The target is a YdcF family protein from Chitinophaga solisilvae.

Target sequence: MKGIILCLGAPNDDAGNLSRQALDRLQTVAAIYRSNPDLQIACTGGKGIHFNNTALPHYIYAHRYLLQQEIPAAAFTFTVDSANTAEDFRLSAPHIHTLQPEVLIVLTSDFHIPRARLLHNKYTGYPRTLFWPAPSGISAEEMAQLLAHEQRAIAAIEKS

Starting binder sequence: MSREERRERVREVLRLFARFNELQGNDGNPEDVIKVQQELFDLALRLGSIRWILVLADLQNGQDPKELKKFVSFFRKNPDEVALALEED

Structure prediction before any mutation:
Amino acid sequence: MKGIILCLGAPNDDAGNLSRQALDRLQTVAAIYRSNPDLQIACTGGKGIHFNNTALPHYIYAHRYLLQQEIPAAAFTFTVDSANTAEDFRLSAPHIHTLQPEVLIVLTSDFHIPRARLLHNKYTGYPRTLFWPAPSGISAEEMAQLLAHEQRAIAAIEKS
Amino acid sequence: MSREERRERVREVLRLFARFNELQGNDGNPEDVIKVQQELFDLALRLGSIRWILVLADLQNGQDPKELKKFVSFFRKNPDEVALALEED
């Protein structure tokens, strides 16, 4: 297997509409896939109070979007019913280690990469991993707020 | 793309990667780190090769700073070697 793009889930609303963060990530996944169609795609994200309160797992909405972007269903490999980033990596680990991709591409929002790297190393630890930052379509002020949140979340993980 | 065009893009990626590494090593402004990352990965996307993705993974995961520094220094001085490596398996 050439490689897997592991797209980390982001919030959707109570109608199943993907957030800007989710769309930014999936648009980057689609661009990478179009340039490298031998890659496979794994979308994470089930249900969670601050994430997805609908009857369907988040990865269903992600798959629907990718199909609308003309990504073939044959490109999808596995999904995980994760409620947070730590579970994204913990639940994906057995799939990744069984499939043995030549490269794992961890795809998430640009501001989220440091926390994703920390949690990947803790729960998946796949040796040939590339962390790919999806550009965020947000203002500089929104970026600063998200970076401050990420700093606090990283500090909490490092103390645990 | 042409061989010369690919070599120029490889030089650009190596320059951006060196800048990224410098910002990380000196506790650079997180927003500046994000901007350099965006430029680096936008260029990597335009190159559109699994071999380049594998090279980026190895560079990003370099766990021996001396070997990473040697690798970057070598390819700055020998851009044709990098271009040839990216075109071959």
């Amino acid at each position: 297997m050439k490689g897997i793009i592991l797209c980390l889930g982001a919030p959707n609303d109570d109608a199943g509409n993907l957030s800007r963060q989710a769309l930014d990530r999936l648009q980057t996944v689609a661009a990478i896939y179009r340039s490298n169609p031998d890659l496979q795609i794994a979308c994470t994200g089930g249900k969670g109070i601050h994430f997805n309160n609908t009857a369907l797992p988040h990865y269903i909405y992600a798959h629907r979007y990718l199909l609308q972007q003309e990504i073939p269903a044959a490109a999808f490999t596995f999904t995980v019913d994760s409620a947070n980033t730590a579970e994204d990596f913990r639940l994906s680990a057995p799939h990744i280690h069984t499939l043995q991709p030549e490269v794992l591409i961890v795809l998430t929002s640009d501001f989220h990469i440091p926390r994703a790297r920390l949690l990947h190393n803790k729960y998946t630890g796949y040796p040939r991993t590339l962390f790919w930052p999806a550009p965020s379509g947000i203002s500089a002020e929104e970026m600063a707020q998200l970076l401050a949140h990420e700093q606090r979340a990283i500090a909490a993980i490092e103390k645990s | 793309m042409s061989r010369e065009e690919r070599r120029e893009r490889v030089r650009e990626v190596l320059r951006l990667f060196a800048r990224f590494n410098e910002l990380q090593g000196n506790d650079g402004n997180p927003e500046d780190v994000i901007k350099v990352q965006q430029e680096l990965f936008d260029l990597a996307l335009r190159l559109g090769s699994i071999r380049w993705i594998l090279v980026l993974a190895d560079l990003q995961n370099g766990q021996d700073p001396k070997e990473l520094k040697k690798f970057v220094s070598f390819f700055r001085k020998n851009p044709d070697e990098v271009a040839l490596a990216l075109e071959e398996d």

Every structure and every effect on binding described here comes from computation, not from experiment.

## Step 1: Position 41

The binder's Phe41, on helix 2, rests against the target's Leu130, Trp132 and Pro133. What happens with tryptophan in place of Phe41?

The predicted effect is negative. No reliable placement of the binder emerges, so contacts cannot explain the result. The starting design remains the template, the best design so far and the base for the next mutation.

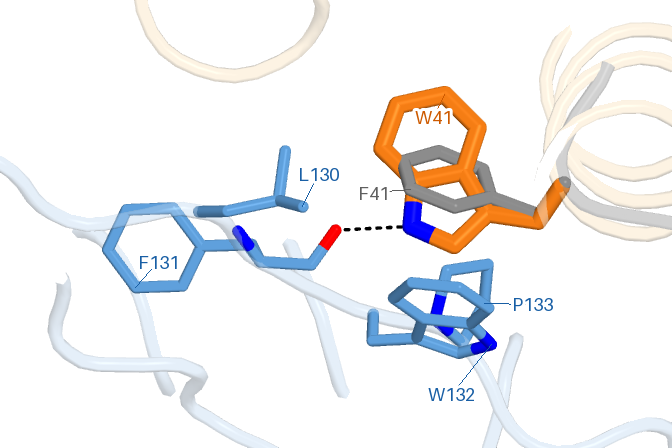
Tryptophan in place of Phe41, with the old side chain gray, the new one orange, and target residues Leu130, Phe131, Trp132 and Pro133 blue. Throughout, dashed lines are the polar contacts of just the one model drawn; a bond that most other predictions lack is treated as absent in the text.

## Step 2: Position 38

On the same binder helix, Gln38 hydrogen-bonds to the target's Asp110. What does the shorter asparagine do in place of Gln38?

It has a positive predicted effect, and Asn38 enters the template. The hydrogen bond survives, and the residue now also touches the target's Pro135. The shorter amide probably fits this spot more snugly.

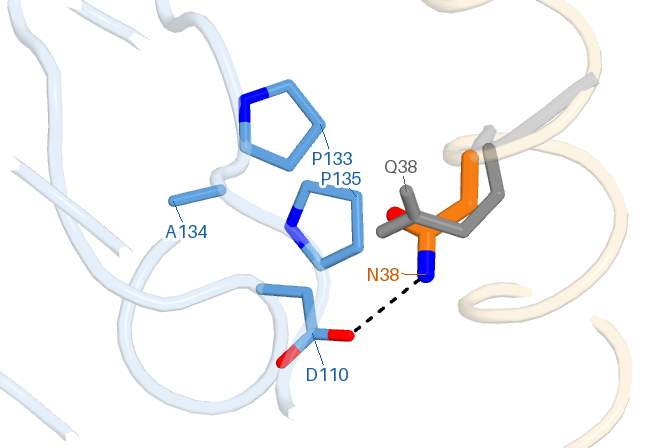
Asparagine in place of Gln38, near target residues Asp110, Pro133 and Pro135.

## Step 3: Positions 50 and 60

On binder helix 3, Ile50 touches the target's Leu39 and makes a backbone hydrogen bond with its Asn36. The binder's Gln60 lies against target residues Leu130 and Phe131, bonding to the latter's backbone. What about valine in place of Ile50 and asparagine in place of Gln60?

The predicted effect is about neutral, and the template stays. Val50 keeps the backbone bond and touches the target's Met1 and Asn36, while Asn60 switches to hydrogen bonds with the target's Arg117 and Thr129 backbone. Gains and losses may cancel.

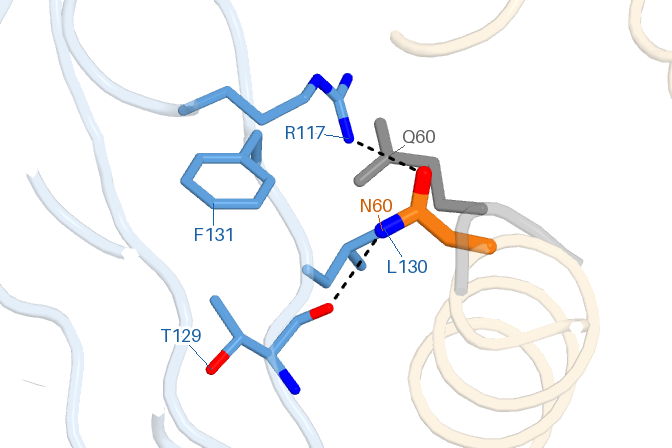
Asparagine in place of Gln60, with target residues Arg117, Thr129, Leu130 and Phe131.

## Step 4: Position 50

The binder's Ile50 still sits by the target's Asn36 and Leu39. How does phenylalanine fare in place of Ile50?

Its predicted effect is positive, so Phe50 is carried forward. It keeps the old contacts and also reaches the target's Lys2, Glu102 and Val103, while the binder's Gly48 gains a backbone hydrogen bond to target Asn36. The broad ring likely buries surface that isoleucine leaves uncovered.

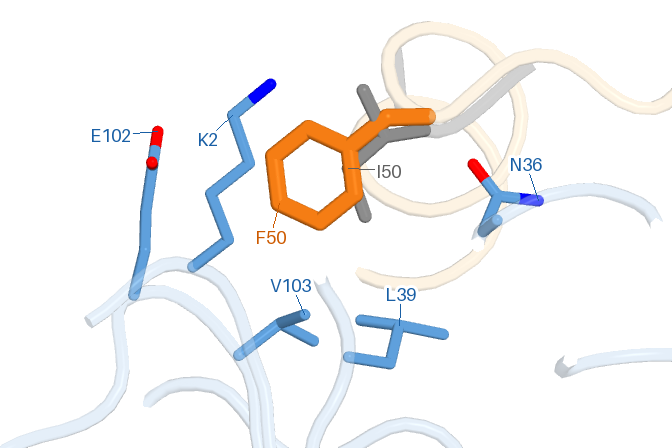
Phenylalanine in place of Ile50, among target residues Lys2, Asn36, Leu39, Glu102 and Val103.

## Step 5: Position 57

Ala57, on binder helix 3, sets its methyl group against the target's Leu130. What follows from isoleucine in place of Ala57?

The predicted effect is negative, and alanine stays. Ile57 adds a contact with the target's Val103, but the binder's Leu54 loses target Glu102 and Val103, and the binder's Gly48 loses its hydrogen bond. The extra bulk may push neighboring residues off the target.

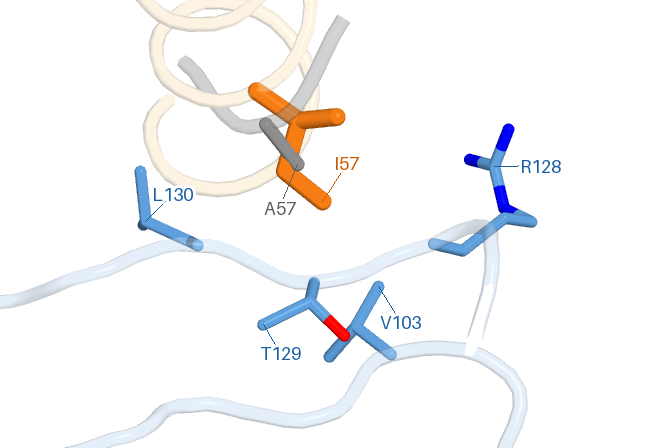
Isoleucine in place of Ala57, facing target residues Val103, Arg128 and Leu130.

## Step 6: Position 41

The binder's Phe41 ring spans the target's Leu130, Trp132 and Pro133. What does a branched side chain, isoleucine in place of Phe41, bring?

The predicted effect is strongly negative, and the template keeps Phe41. Ile41 touches Trp132 and Pro133 but misses Leu130, and the binder's Asn38 loses target Pro135. A shorter, nonaromatic side chain probably covers this patch poorly.

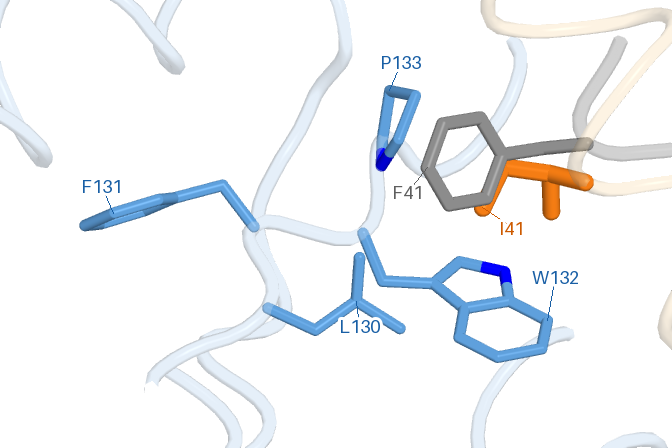
Isoleucine in place of Phe41, beside target residues Leu130, Trp132 and Pro133.

## Step 7: Position 41

The template now carries Asn38 and Phe50, with Phe41 still on the target's Leu130, Trp132 and Pro133. How does tryptophan in place of Phe41 behave in this setting?

Again the predicted effect is negative, leaving the template unchanged. Trp41 meets the same partners, although the binder's Leu54 loses target Glu102. The contacts explain little here; perhaps the larger ring fits less comfortably.

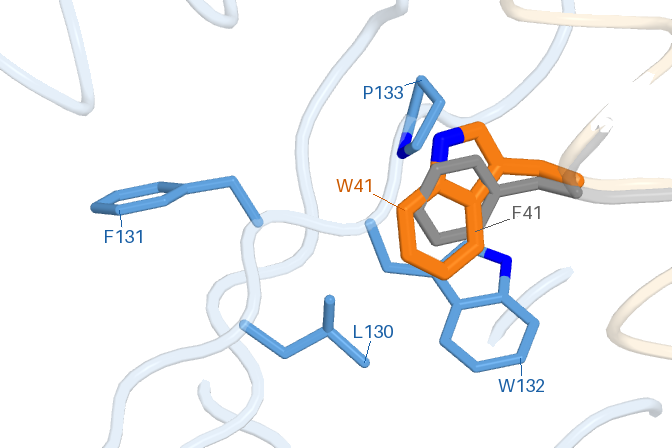
Tryptophan in place of Phe41, beside target residues Leu130, Trp132 and Pro133.

## Step 8: Positions 41 and 44

The binder's Ala44 only grazes the target's Trp132, one helical turn from where Phe41 covers target Leu130, Trp132 and Pro133. What comes of methionine in place of Phe41 and glutamate in place of Ala44?

The pair has a negative predicted effect and is dropped. Met41 misses Leu130, while Glu44 settles against Trp132. Either losing the ring or setting a charge beside a nonpolar patch could be responsible.

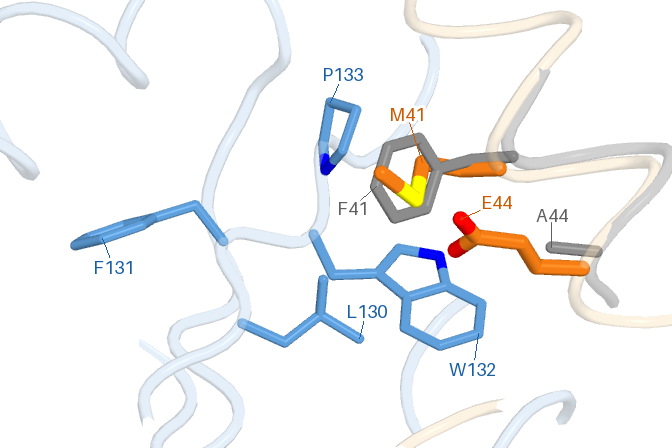
Methionine in place of Phe41 and glutamate in place of Ala44, with target residues Leu130, Trp132 and Pro133.

## Step 9: Positions 31 and 34

Early in binder helix 2, Glu31 skims the target's Ala140, Met143, Ala144 and Leu147, and Ile34 leans on target Asp110 and Leu147. What about leucine in place of Glu31 with alanine in place of Ile34?

Their predicted effect is negative, so neither is kept. Leu31 engages Met143, but Ala34 hardly reaches Asp110, and the binder's Asn38 loses its hydrogen bond. Losing isoleucine's bulk may outweigh the new contact, though this step cannot separate the mutations.

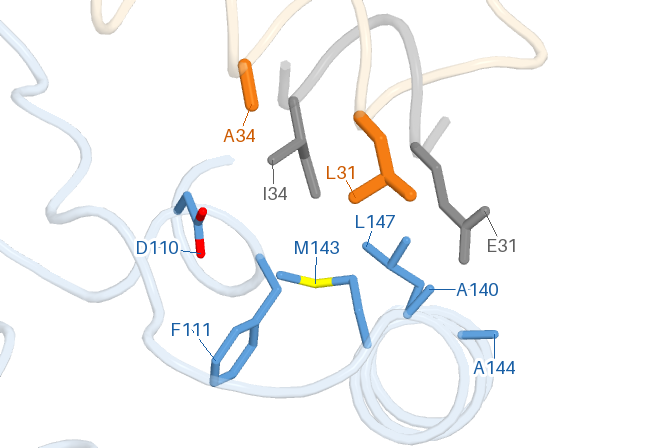
Leucine in place of Glu31 and alanine in place of Ile34, near target residues Asp110, Met143 and Leu147.

## Step 10: Position 54

Leu54, on binder helix 3, nestles against the target's Glu102, Val103 and Arg128. What does aspartate do in place of Leu54?

The predicted effect is negative, and leucine remains. Asp54 forms a salt bridge with Arg128 but gives up the packing. The binder shifts, and its Asn38 trades target Asp110 and Pro135 for Trp132 and the Pro133 backbone. The charge pair apparently cannot repay the lost nonpolar contact.

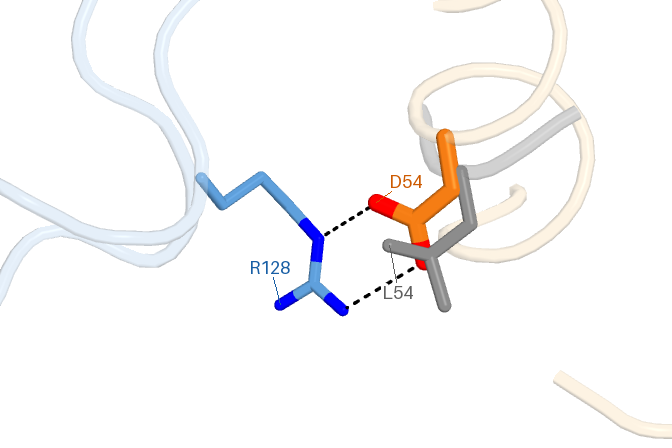
Aspartate in place of Leu54 by the target's Arg128, with the old binder overlaid on the new pose.

## Step 11: Position 34

The binder's Ile34 contacts the target's Asp110 and Leu147. How does aspartate fare in place of Ile34?

This mutation's predicted effect is negative, and it is set aside. Asp34 finds no lasting partner, and the binder's Gln37 and Asn38 lose contacts too. Lost nonpolar bulk is a likely cause, possibly compounded by repulsion from Asp110.

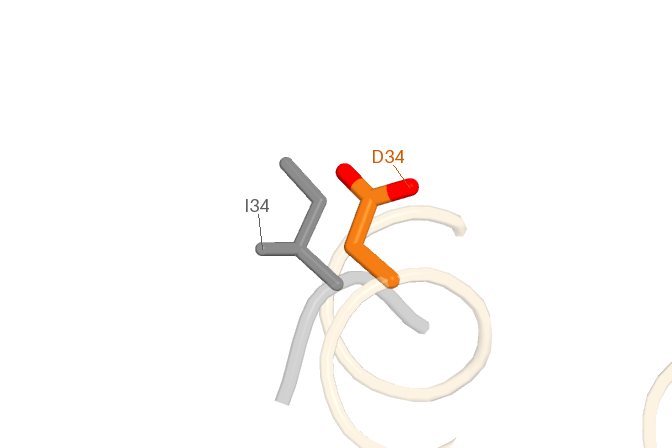
Aspartate in place of Ile34, with the old binder overlaid on the new pose and no target residue near enough to draw.

## Step 12: Position 41

The binder's Phe41 presents a flat ring to the target's Leu130, Trp132 and Pro133. What happens with leucine in place of Phe41?

The template stays, because the predicted effect is negative. Leu41 reaches the same residues, but the binder's Ile34 and Asn38 lose their links to target Asp110, and its Gln37 leaves target Pro133. Phenylalanine's particular shape may help seat the whole helix.

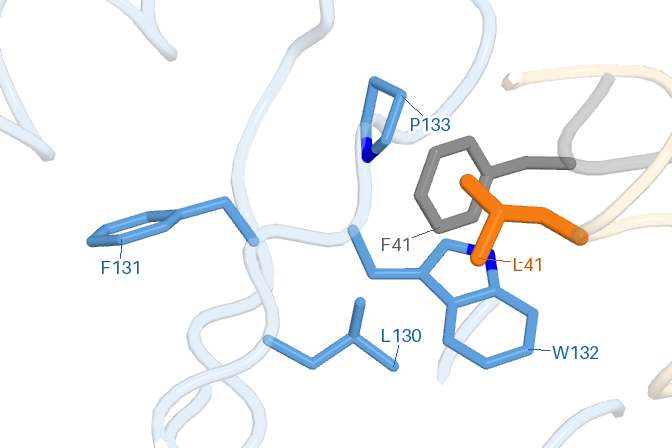
Leucine in place of Phe41, beside target residues Leu130, Trp132 and Pro133.

## Step 13: Positions 54 and 60

The binder's Leu54 meets target Glu102, Val103 and Arg128, while its Gln60 touches target Leu130 and Phe131 and bonds to the Phe131 backbone. What results from phenylalanine in place of Leu54 and isoleucine in place of Gln60?

Together they have a negative predicted effect and are discarded. Phe54 keeps leucine's partners, but Ile60 only brushes the target's Arg117 and Leu130. Its side chain cannot hydrogen-bond, which may matter, although the bulkier Phe54 could also contribute.

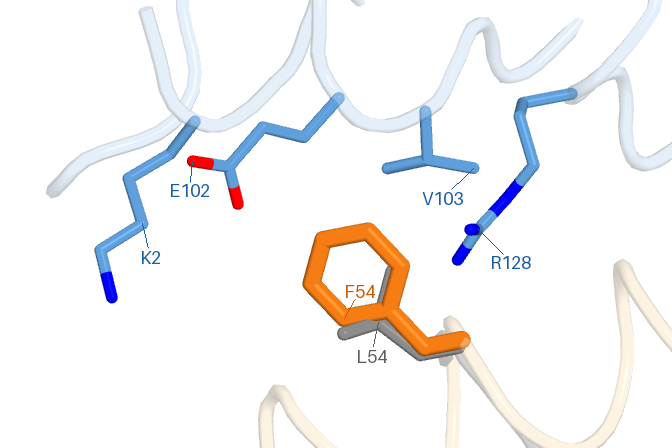
Phenylalanine in place of Leu54, with target residues Lys2, Glu102, Val103 and Arg128.

## Step 14: Position 31

The binder's Glu31 makes only glancing contact with the target's Ala140, Met143, Ala144 and Leu147. What about isoleucine in place of Glu31?

The predicted effect is positive, and Ile31 joins the template. It rests on Met143, while the binder's Ala44 and Gln60 gain contacts with target Trp132 and Arg117, respectively. A nonpolar side chain likely suits this greasy helix face better than a charge, which suggests that Ala34 is the liability in step 9.

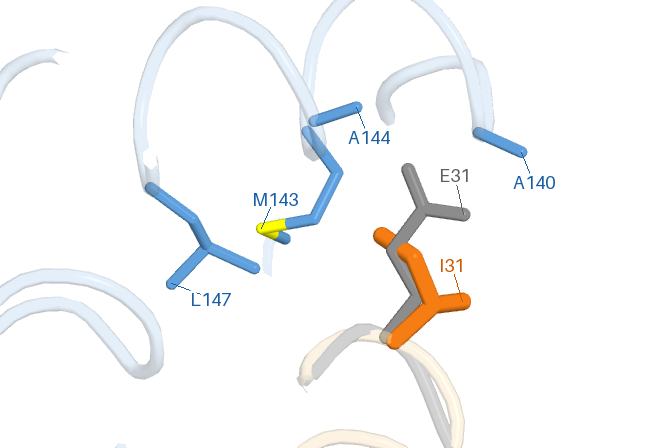
Isoleucine in place of Glu31, facing target residues Ala140, Met143, Ala144 and Leu147.

## Step 15: Positions 40 and 48

Leu40, on binder helix 2, has no consistent target partner, and Gly48, in the following loop, makes a backbone hydrogen bond to the target's Asn36. What comes of phenylalanine in place of Leu40 and lysine in place of Gly48?

The predicted effect is negative, and the template is unchanged. Phe40 also stays clear of the target, and Lys48 touches target Ser35 but lacks the bond to Asn36. The loop may need glycine's flexibility, though neither mutation is tested alone.

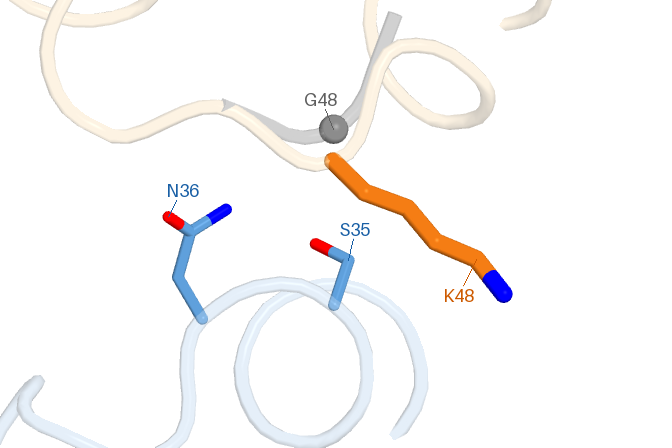
Lysine in place of Gly48, near target residues Ser35 and Asn36.

## Step 16: Positions 30 and 57

Pro30, on binder helix 2, lightly brushes the target's Leu147, and the binder's Ala57 sits on target Leu130. How does glutamine in place of Pro30 combine with isoleucine in place of Ala57?

The combination has a negative predicted effect and is not kept. Gln30 hydrogen-bonds to the target's Gln151 and Ile57 adds target Val103, but the binder's Gln37, Ala44 and Gly48 lose contacts. Step 5 points to Ile57 as a cause, leaving glutamine's own effect unknown.

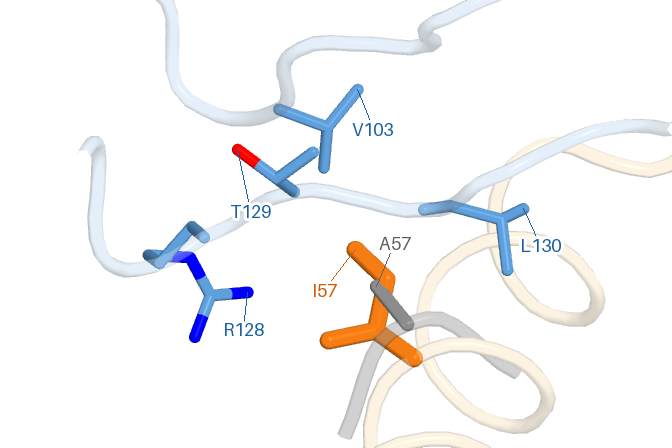
Isoleucine in place of Ala57, near target residues Val103, Arg128 and Leu130.

## Step 17: Position 57

In the template containing Ile31, Ala57 touches just the target's Leu130. What does isoleucine in place of Ala57 do by itself?

Once more the predicted effect is negative, so alanine stays. Ile57 reaches the target's Val103, Arg128 and Leu130, yet the binder's Gln37 and Gly48 lose hydrogen bonds and its Ala44 leaves target Trp132. Isoleucine seems to act as a wedge, gaining local contacts at the expense of distant ones.

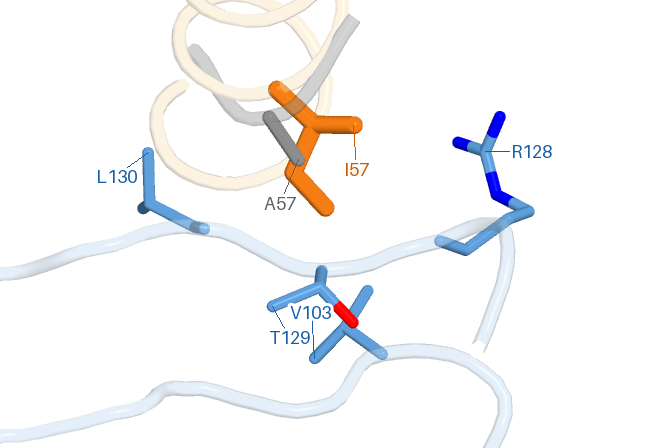
Isoleucine in place of Ala57, with target residues Val103, Arg128, Thr129 and Leu130.

## Step 18: Positions 53 and 74

Ile53, on binder helix 3, lies against the target's Val103, Ile105 and Trp132, whereas Phe74, on binder helix 4, makes no stable contact with the target. What follows from leucine in place of Ile53 and histidine in place of Phe74?

The predicted effect is positive, and both enter the template. Leu53 keeps Ile105 and Trp132 and exchanges Val103 for the target's Asn36 and Leu39, while His74 stays off the interface. Leucine's different branching may fit better, but the credit cannot be assigned to either mutation alone.

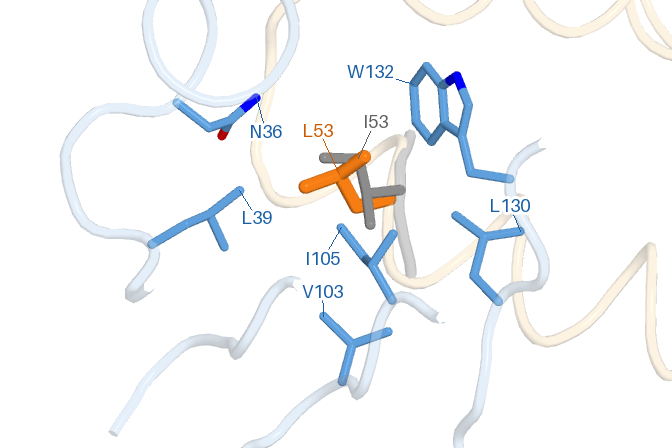
Leucine in place of Ile53, among target residues Asn36, Leu39, Val103, Ile105 and Trp132.

## What the target wants

The best design overall carries Ile31, Asn38, Phe50, Leu53 and His74, and their combined predicted effect relative to the start is strongly positive.

Final binder sequence: MSREERRERVREVLRLFARFNELQGNDGNPIDVIKVQNELFDLALRLGSFRWLLVLADLQNGQDPKELKKFVSHFRKNPDEVALALEED

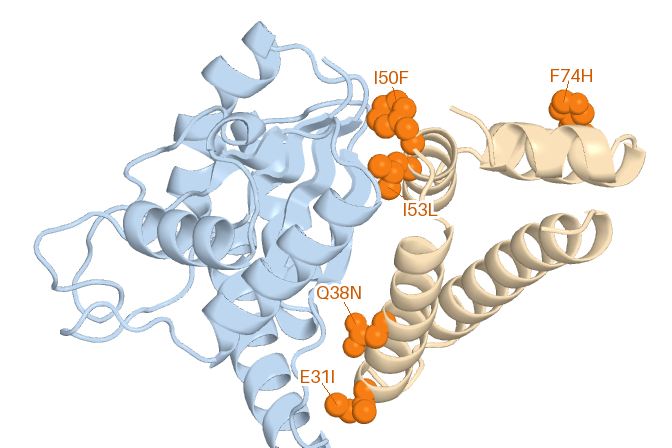
The final complex, with the target pale blue, the binder pale orange and the side chains that differ from the start as orange spheres.

The predictions favor a largely nonpolar face on binder helices 2 and 3, centered on the target strand bearing Leu130, Trp132 and Pro133. Binder position 41 does best with phenylalanine, ahead of both tryptophan and the aliphatic residues tried. A second phenylalanine suits position 50, isoleucines at 31 and 34 cover the target's Met143 and Leu147, and leucines at 53 and 54 extend the packing.

Around this core, the favored design has a short amide at binder position 38 bonding to the target's Asp110. It also retains the binder's Gly48 and Gln60 for hydrogen bonds, and its Asp58, never varied, for a salt bridge to target Arg128.

The predictions disfavor aspartate at binder positions 34 and 54, and the bulk of isoleucine at 57, where alanine is enough. They also warn against judging a mutation by its new contacts alone, since a local gain can come with losses elsewhere in the interface.